# Reading a Binding Site on FlgN, One Side Chain at a Time

An asparagine among leucines is the feature to remember here: a polar side chain with greasy neighbors, so a binder has to offer it both hydrogen bonds and hydrophobic cover. It belongs to the flagellar protein FlgN from a Gammaproteobacteria bacterium. FlgN proteins are known as chaperones for flagellar hook-associated proteins.

Target sequence: MTLPAAKEDAGRLSKLLAVELESARTLLHILEQEHQALVNGESEEISAISEQKQTHIKSFGEQLLLRDRFLTGHQLPTGSAGTDLFVEQVPADSELALRWRQMQELAVRLNDCNEINGGIVALAQRHVRQALNILTCHTEQNSTYGPAGQQMGRSPQSLAKA

Starting binder, 83 residues: MKKFLEIIVEVLAKFPEVNVSHEEIEEIERKLEKAAEELISDVDDEEYEELKKIYKKALDVLSYMKTKVNWKELSKILKLFLR

Backbone model:
Amino acid sequence: MTLPAAKEDAGRLSKLLAVELESARTLLHILEQEHQALVNGESEEISAISEQKQTHIKSFGEQLLLRDRFLTGHQLPTGSAGTDLFVEQVPADSELALRWRQMQELAVRLNDCNEINGGIVALAQRHVRQALNILTCHTEQNSTYGPAGQQMGRSPQSLAKA
Amino acid sequence: MKKFLEIIVEVLAKFPEVNVSHEEIEEIERKLEKAAEELISDVDDEEYEELKKIYKKALDVLSYMKTKVNWKELSKILKLFLR
């Protein structure tokens, strides 16, 4: 049994969702930039966008925890299930109901963009990893690779002892 | 070069792991940078060019590792909180 939403409580949740919406829109923009960085294939660009993404994922996750705390304080489930139950207590055309609908729509867009980028990463990383493996194997062979190459007296150590 | 290549092997081994953290990637990146810096003064021109190629590719792998961790974390958040 959920309690009817008080006007003050509905206002609090609406303000939390406003911040969530802003964070979600920022993440969507970052995902669009990430898509371009992955298409370009430049590691410095990819790394810079990944750092921005990491920061905003953390910030977004912290914001969602605040909503979960609000929900548990009203004896509601966390996440969208509890938010749905709370929002059912307010008019469908209220600010809270409109913001929740906007957030649900953004979550779908975020998920779609994230899945697209994940697919690009999976394809690209295989080729780069294989190239790295080939390069390291070649370098080990040039350093007298093999069982004999693991002997202590054959590389920089033997030069130091000369 | 052996110490540097051992870190590269660590990078390749950890890349497929589902639970690699951002902190672990940052630690590997720091160790790799330190090993490369120590090695630069001890290599000739041919070795230096080879080291640059390997180091660049290792950084590429690490950037994709960071992207993969971010992708998984965001996917989890979206599934748990907004579904």
């Amino acid at each position: 049994m959920t309690l009817p939403a008080a006007k003050e409580d509905a206002g609090r949740l609406s303000k939390l969702l406003a911040v969530e919406l802003e964070s979600a829109r920022t993440l969507l923009h970052i995902l669009e930039q990430e898509h371009q960085a992955l298409v370009n294939g430049e590691s410095e660009e990819i790394s810079a966008i990944s750092e921005q993404k990491q920061t905003h994922i953390k910030s977004f996750g912290e914001q969602l925890l605040l909503r979960d705390r609000f929900l548990t304080g009203h004896q509601l489930p966390t996440g969208s299930a509890g938010t749905d139950l709370f929002v059912e207590q307010v008019p469908a055309d209220s600010e809270l109901a409109l913001r929740w609908r906007q957030m649900q729509e953004l979550a779908v867009r975020l998920n779609d963009c994230n899945e697209i980028n994940g697919g690009i990463v999976a394809l690209a990383q295989r080729h780069v990893r294989q190239a790295l493996n080939i390069l390291t194997c070649h370098t080990e062979q040039n350093s007298t690779y093999g069982p004999a190459g693991q002997q202590m007296g054959r590389s920089p150590q033997s030069l130091a002892k000369a | 070069m052996k110490k540097f290549l051992e870190i590269i092997v660590e990078v390749l081994a950890k890349f497929p792991e589902v639970n690699v953290s951002h902190e672990e990637i940052e630690e590997i990146e720091r160790k790799l940078e330190k090993a490369a810096e120590e090695l630069i003064s001890d290599v000739d021109d041919e070795e230096y060019e080879e080291l640059k190629k390997i180091y660049k590719k290792a950084l590429d792998v690490l950037s994709y590792m960071k992207t993969k961790v971010n992708w998984k974390e965001l996917s989890k958040i979206l599934k748990l909180f907004l579904r």

The asparagine is target Asn114. In the starting design, binder Trp71, Leu74 and Ser75 meet it from helix 3, the long helix that supplies most of the interface. Helix 1 lies toward target Arg129 and Leu132, while helix 2 adds a contact at Gln54. Structures and outcomes alike are computed: every verdict on binding here comes from a predicted interface, not a measurement. Each mutant is compared with the running best, the best design so far.

## The Arg129 and Leu132 end

Might the P16Q + K57L mutant be expected to bind the target more poorly? No; it is predicted to bind better, and both mutations carry forward. On helix 3, Lys57 packs on target Leu132 and Leu135; Leu57 keeps both and adds Ala131. A nonpolar side chain probably suits these neighbors better than a charged one. On helix 1, Gln16 grazes Arg129 much as Pro16 does, and the two mutations' shares can't be separated.

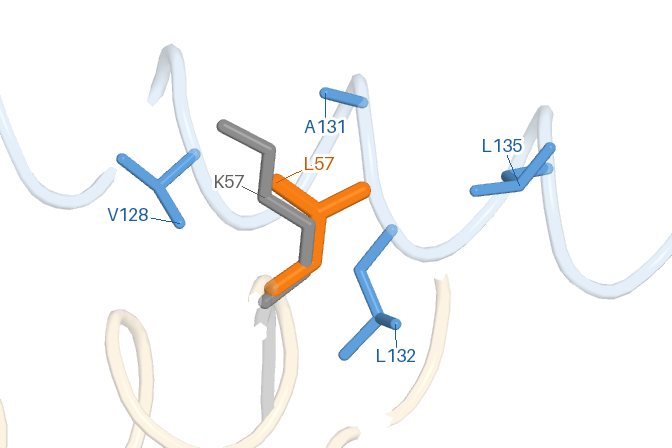
K57L, with the old side chain in gray, the new one in orange and target Val128, Ala131, Leu132 and Leu135 in blue. In every panel, a dashed line is a polar contact in that particular model; the text goes by what most predictions agree on, which may be fewer bonds.

Is binding better after F15W + E26D, or not? Not better; it is predicted to be unchanged, so the running best stays. Phe15, on helix 1, packs on target Gln125 and Arg129, and Trp15 does the same. One aromatic replacing another may explain the small effect. On helix 2, Asp26 loses Glu26's slight contact with Gln54.

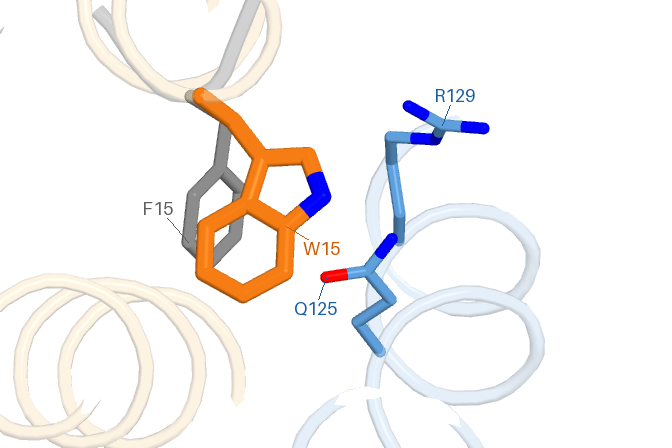
F15W beside target Gln125 and Arg129.

Does the binder bind the target better with F15L + E46K? No, about the same by prediction, and neither mutation is kept. Leu15 still packs on target Gln125 and Arg129, so a hydrophobic side chain without a ring seems to serve here too. Residue 46, early in helix 3, has no steady target contact as either Glu or Lys.

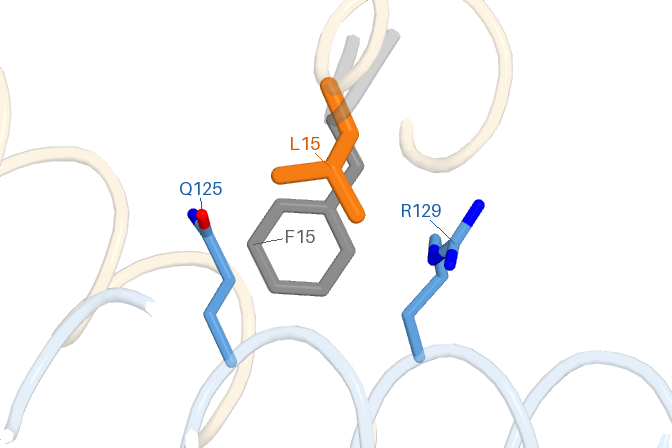
F15L beside target Gln125 and Arg129.

Might the I8L + R83H mutant be expected to bind the target more poorly? No; predicted binding is similar, and the running best stands. On helix 1, Ile8 packs on target Leu132 and Thr136, while Leu8 keeps only Thr136. The two side chains are alike in size and polarity, which may be why little changes. At the binder's C-terminal tip, His83 touches Ser80 as lightly as Arg83 does.

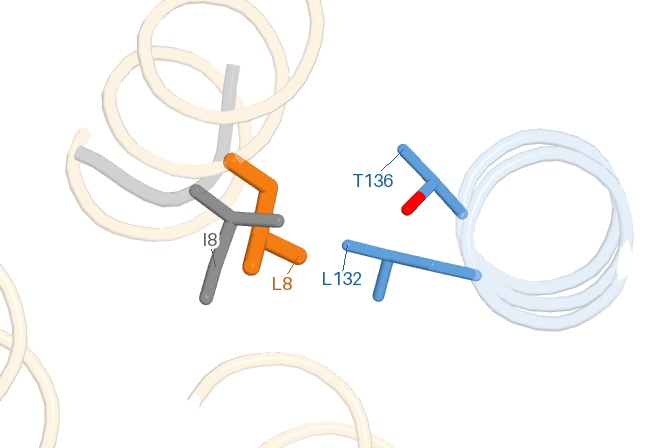
I8L beside target Leu132 and Thr136.

## Along helix 3, from Ser43 to Ala107

Is binding better after D60Y + F81N, or not? Not; it is predicted to be worse, and the running best stays. Mid-helix, Asp60 hydrogen-bonds to target Ser43. Tyr60 gives that up for a hydrogen bond to the backbone of Leu38 and packing on Leu38, Gly41, Ile46, Val121 and Ala124. Near the helix end, Phe81 packs on Leu64, Trp100, Met103 and Ala107; Asn81 keeps only Leu64 of these and adds Gly79. Trading an aromatic ring for a small polar group probably costs hydrophobic cover, though the binder also shifts and the mutations aren't tested apart.

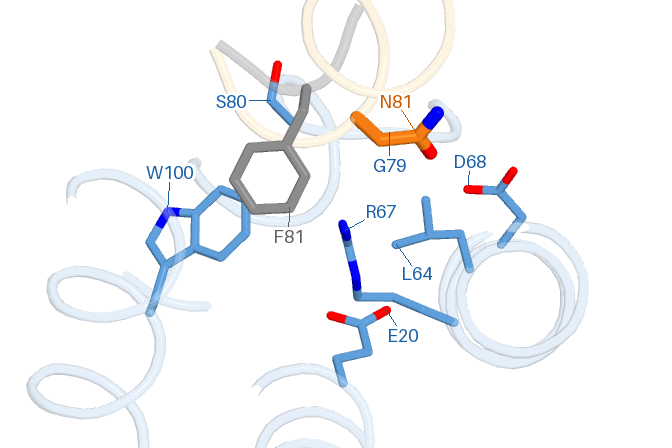
F81N near target Glu20, Leu64, Arg67, Asp68, Gly79, Ser80 and Trp100.

Does the binder bind the target better with D60A + L74Y? No, far worse by prediction, so both are dropped. Leu74 packs on target Leu27, Leu31, Ile57 and Asn114. Tyr74 keeps Ile57, picks up Lys58 and loses the rest, perhaps because it is bulkier and more polar than leucine. Ala60 can't make Asp60's hydrogen bond to Ser43 and only brushes Ile46. The blame can't be divided.

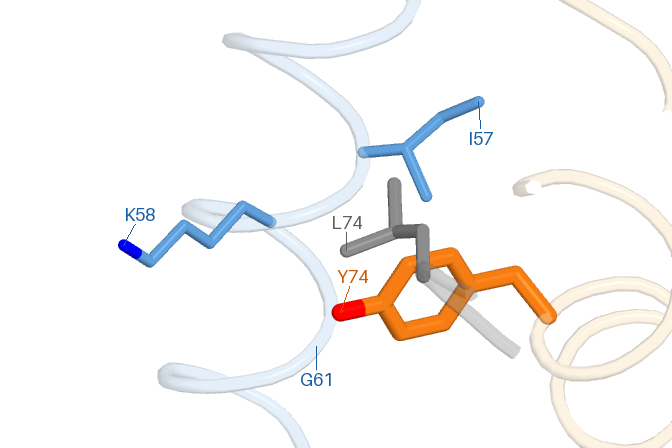
L74Y, with the old binder laid onto the new pose, near target Ile57, Lys58 and Gly61.

Might the K66R + L78H mutant be expected to bind the target more poorly? No; it is predicted to bind better, and both mutations join the running best. Leu78, late in helix 3, packs on target Leu110 and Asn111. His78 gives up Leu110, keeps Asn111, packs on Ala107 and hydrogen-bonds to Ala107's backbone, a polar option leucine lacks. Arg66 preserves the hydrogen bond from Lys66 to Ser47. The binder also shifts, bringing its Phe15 against Val121 and Ala124, so the gain has no single owner.

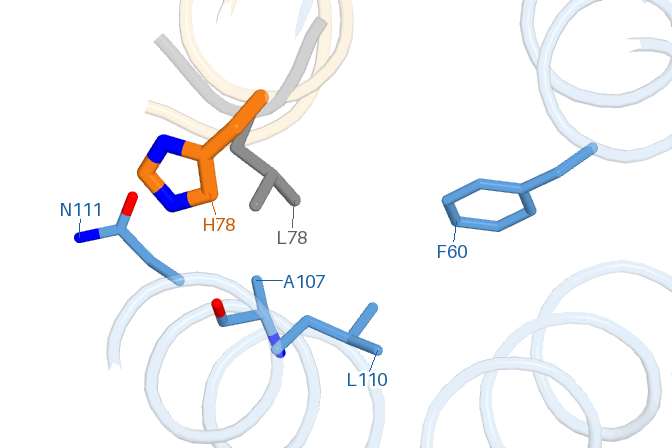
L78H near target Phe60, Ala107, Leu110 and Asn111.

## The Val121 and Ser43 patches

Is binding better after L59V + K68Q, or not? Not; worse binding is predicted, and the running best holds. Mid-helix, Lys68 packs on target Val121 and hydrogen-bonds to Gln125. Gln68 only grazes Val121, perhaps because its side chain is shorter. Residue 59 goes from a faint touch on Ser43 to no steady contact. Binder Phe15 also leaves Val121 and Ala124 as the pose shifts.

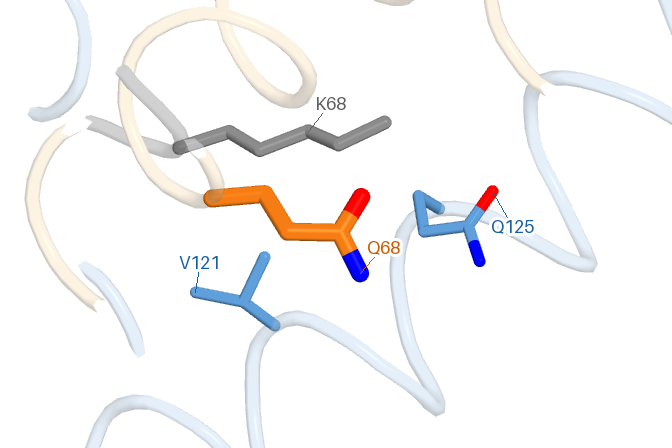
K68Q beside target Val121 and Gln125.

Does the binder bind the target better with L5N + S63A? No, worse by prediction, and neither is kept. Ser63, on helix 3, packs on target Ser43 and Ile46. Ala63 has only light contacts there, and with Ser47 and Ser50. On helix 1, Asn5 gains a slight touch on Thr139. These local changes look too small to explain the result; the pose shifts as well, and Phe15 again leaves Val121 and Ala124.

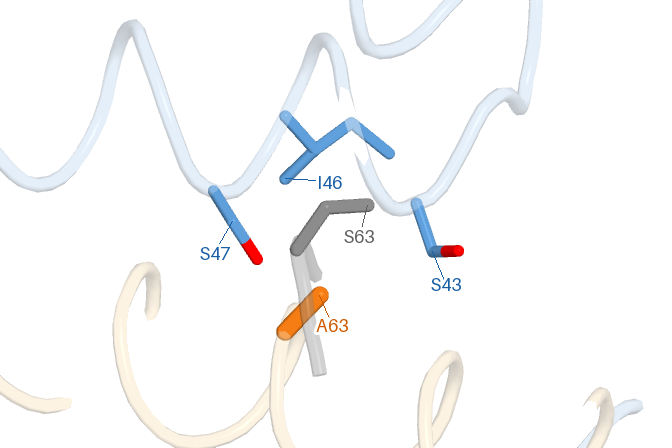
S63A near target Ser43, Ile46 and Ser47.

## The Phe60 patch and its neighbors

Might the I77T + R83L mutant be expected to bind the target more poorly? Yes, far poorer binding is expected, and the running best stays. Ile77, toward the end of helix 3, packs on target Ile57 and Phe60. Threonine is smaller and more polar, so it probably covers them less well. The model places this mutant too uncertainly for its new contacts to be read, and the part played by R83L is unknown.

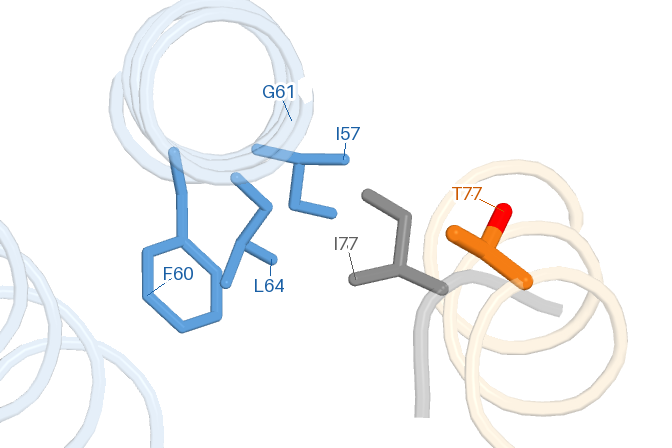
I77T, laid onto the earlier design's pose, near target Ile57, Phe60, Gly61 and Leu64.

Is binding better after L74M + I77V, or not? Not; it is predicted to be worse, and both mutations are dropped. Met74 keeps target Leu27, Ile57 and Asn114, loses Leu31 and gains Leu110. Val77 keeps Phe60 and gains Gly61 but loses Ile57, plausibly because valine is smaller than isoleucine. Both replacements are still hydrophobic, and which one matters more is unresolved.

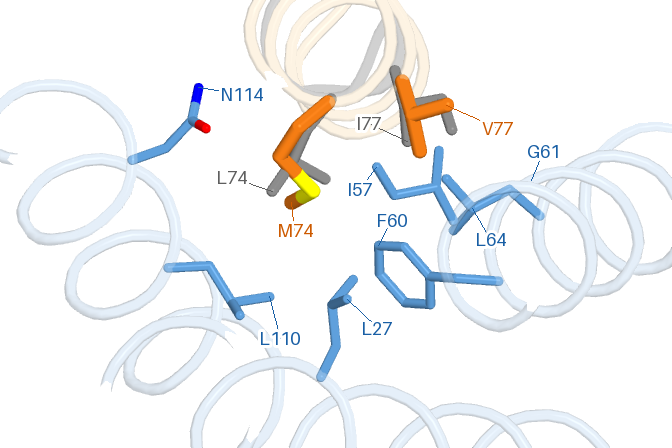
L74M and I77V near target Leu27, Ile57, Phe60, Gly61, Leu64, Leu110 and Asn114.

## Between the middle and the far end of helix 3

Does the binder bind the target better with Y64K + K68Y? No, worse by prediction, so the running best is unchanged. Tyr64 packs on target Leu38, Val121 and Ala124; Lys64 loses Ala124. Tyr68 still packs on Val121 and reaches Gly118, but Lys68's hydrogen bond to Gln125 is gone. A charge at position 64 probably fits poorly among nonpolar neighbors, though position 68 may share the cost.

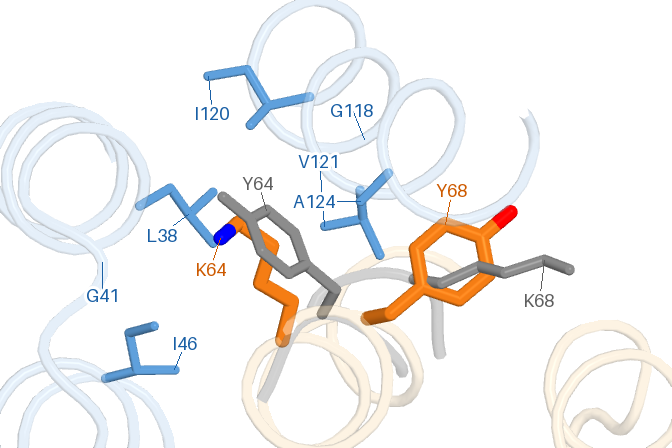
Y64K and K68Y near target Leu38, Gly41, Ile46, Gly118, Ile120, Val121 and Ala124.

Might the S63F + L82N mutant be expected to bind the target more poorly? Yes, far poorer binding is expected, and neither mutation survives. Leu82, at the end of helix 3, packs on target Phe60, Met103 and Ala107, where polar asparagine is probably a poor substitute. Phe63 puts a large ring where Ser63 sits against Ser43 and Ile46. With no trustworthy placement of the mutant, the damage can't be assigned to either.

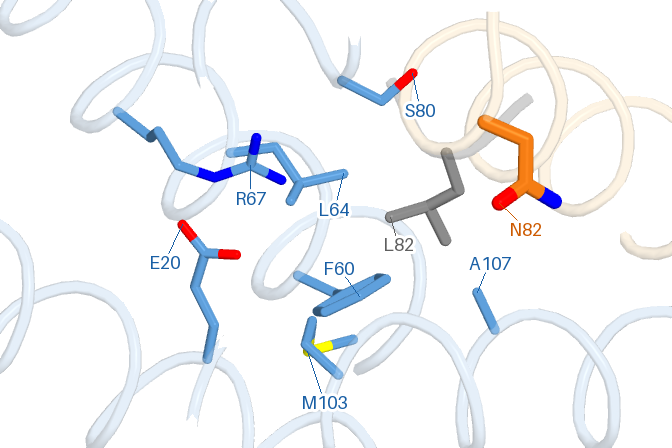
L82N near target Glu20, Phe60, Leu64, Arg67, Ser80, Met103 and Ala107.

Is binding better after L12K + F81S, or not? Not; worse binding is predicted, and the running best stays. On helix 1, Leu12 packs on target Val128 and Leu132. Lys12 loses Val128 but hydrogen-bonds to Asn133 and Thr136. Phe81 packs on Leu64, Leu65 and Asp68, while the much smaller Ser81 keeps only Leu64, so lost cover is a likely factor. The pose shifts too, and the two effects remain entangled.

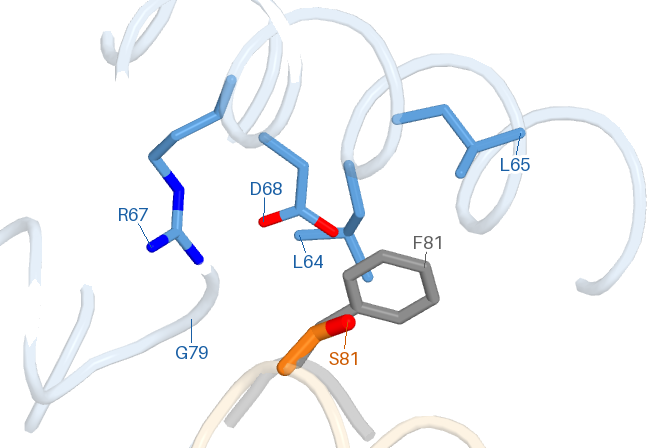
F81S near target Leu64, Leu65, Arg67, Asp68 and Gly79.

Does the binder bind the target better with Y64L + I77T? No, far worse by prediction, and both are dropped. Leu64 loses target Leu38, Val121 and Ala124 and packs on Val128 instead. Thr77 keeps Phe60 but loses Ile57. Both new side chains are smaller, which may leave the surface less well covered, but the mutant doesn't show which loss weighs more.

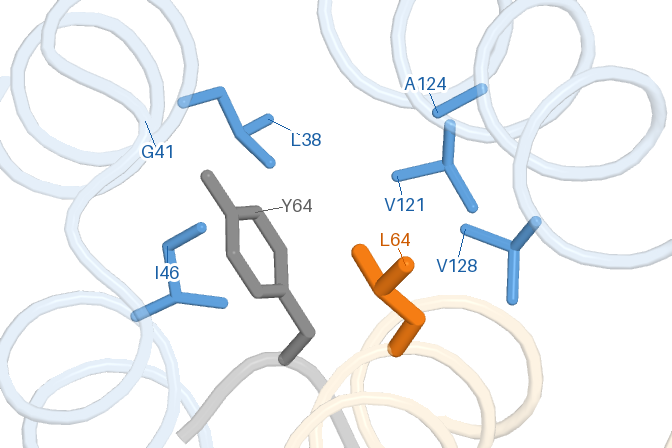
Y64L near target Leu38, Gly41, Ile46, Val121, Ala124 and Val128.

Might the S63Y + K68S mutant be expected to bind the target more poorly? Yes, poorer binding is expected, and the running best remains. Tyr63 keeps target Ser43 but trades Ile46 for Ser47. Ser68 merely grazes Val121 and Gln125, probably because it is too short to replace lysine. The pose shifts, and neither mutation can be singled out.

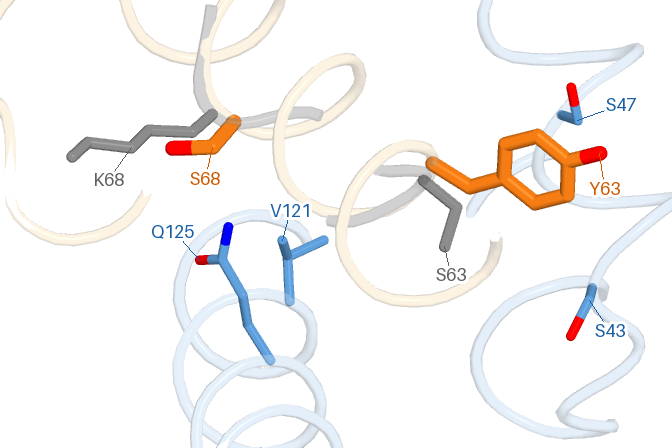
S63Y and K68S, with the old binder laid onto the new pose, near target Ser43, Ser47, Val121 and Gln125.

Is binding better after L59S + I77H, or not? Not; it is predicted to be far worse, and neither mutation is kept. His77 abandons target Ile57 and Phe60 for Gly61 and Leu64; its polarity probably makes it a poor stand-in for isoleucine. Ser59 loses Leu59's faint touch on Ser43, which seems a smaller change.

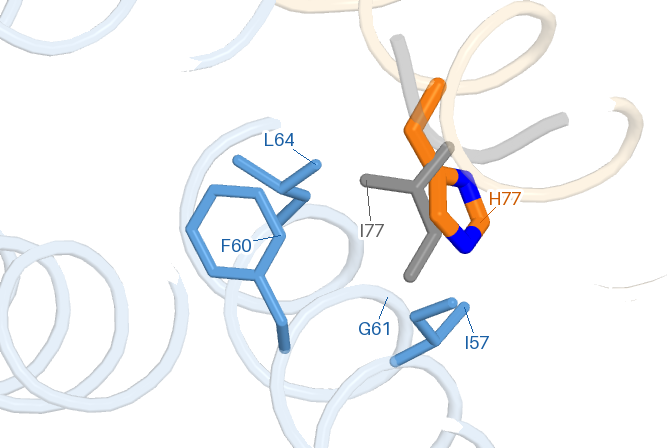
I77H near target Ile57, Phe60, Gly61 and Leu64.

Does the binder bind the target better with I54L + T67S? Yes, better by prediction, and both mutations carry forward. Thr67, mid-helix, packs on target Leu38 and Val121 and hydrogen-bonds to Ser50. Ser67 gives all that up for a hydrogen bond to Glu34, while binder Tyr64 gains packing on Ile46. The smaller residue may leave Tyr64 more room. Residue 54 has no steady target contact before or after, so its contribution is unclear.

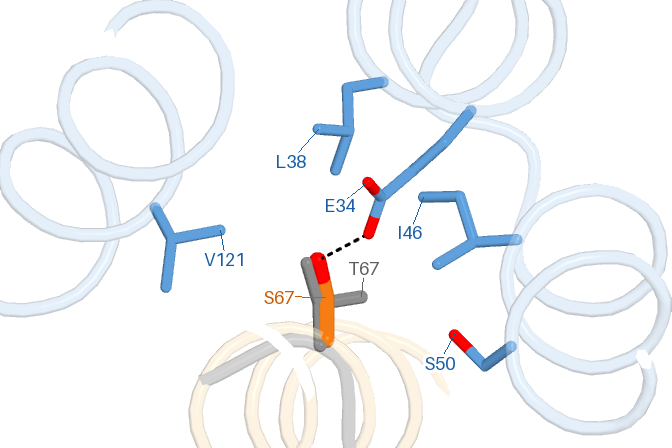
T67S near target Glu34, Leu38, Ile46, Ser50 and Val121.

## What this target wants from a binder

That last mutant is the overall best, predicted to bind far better than the starting design. It carries P16Q, I54L, K57L, K66R, T67S and L78H.

Final binder: MKKFLEIIVEVLAKFQEVNVSHEEIEEIERKLEKAAEELISDVDDEEYEELKKLYKLALDVLSYMRSKVNWKELSKIHKLFLR

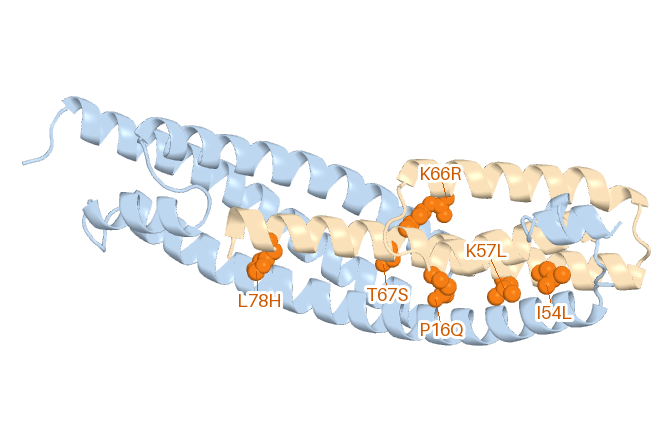
The whole final complex, target pale blue and binder pale orange, with side chains that differ from the start as orange spheres.

The predictions favor a hydrophobic stripe along helix 3. Leu74 covers target Leu27, Leu31 and Ile57 beside Asn114, and Ile77 covers Ile57 and Phe60. Every replacement tried at 77, whether threonine, valine or histidine, comes in a losing mutant, as do tyrosine and methionine at 74. Keep Phe81 and Leu82 as well: small polar replacements there appear only in losing mutants.

Polar partners belong at particular points. Lys68 pairs with Gln125, and glutamine, tyrosine and serine all lose that hydrogen bond. Asp60 pairs with Ser43, Arg66 with Ser47, Ser67 with Glu34 and Ser75 with Asn114. Tyr64 suits the patch around Leu38, Val121 and Ala124 better than lysine or leucine seems to. Position 63 looks best left as serine, since alanine, phenylalanine and tyrosine all sit in losing mutants.

Helix 1 is more forgiving at position 15, where phenylalanine, tryptophan and leucine are predicted to perform alike, while a hydrophobic residue at 57 suits Leu132 and Leu135. Avoid polar or undersized side chains against the Ile57 and Phe60 patch. Hold all this with some doubt: mutations were always made in pairs, so these lessons are patterns across mutants, not isolated effects.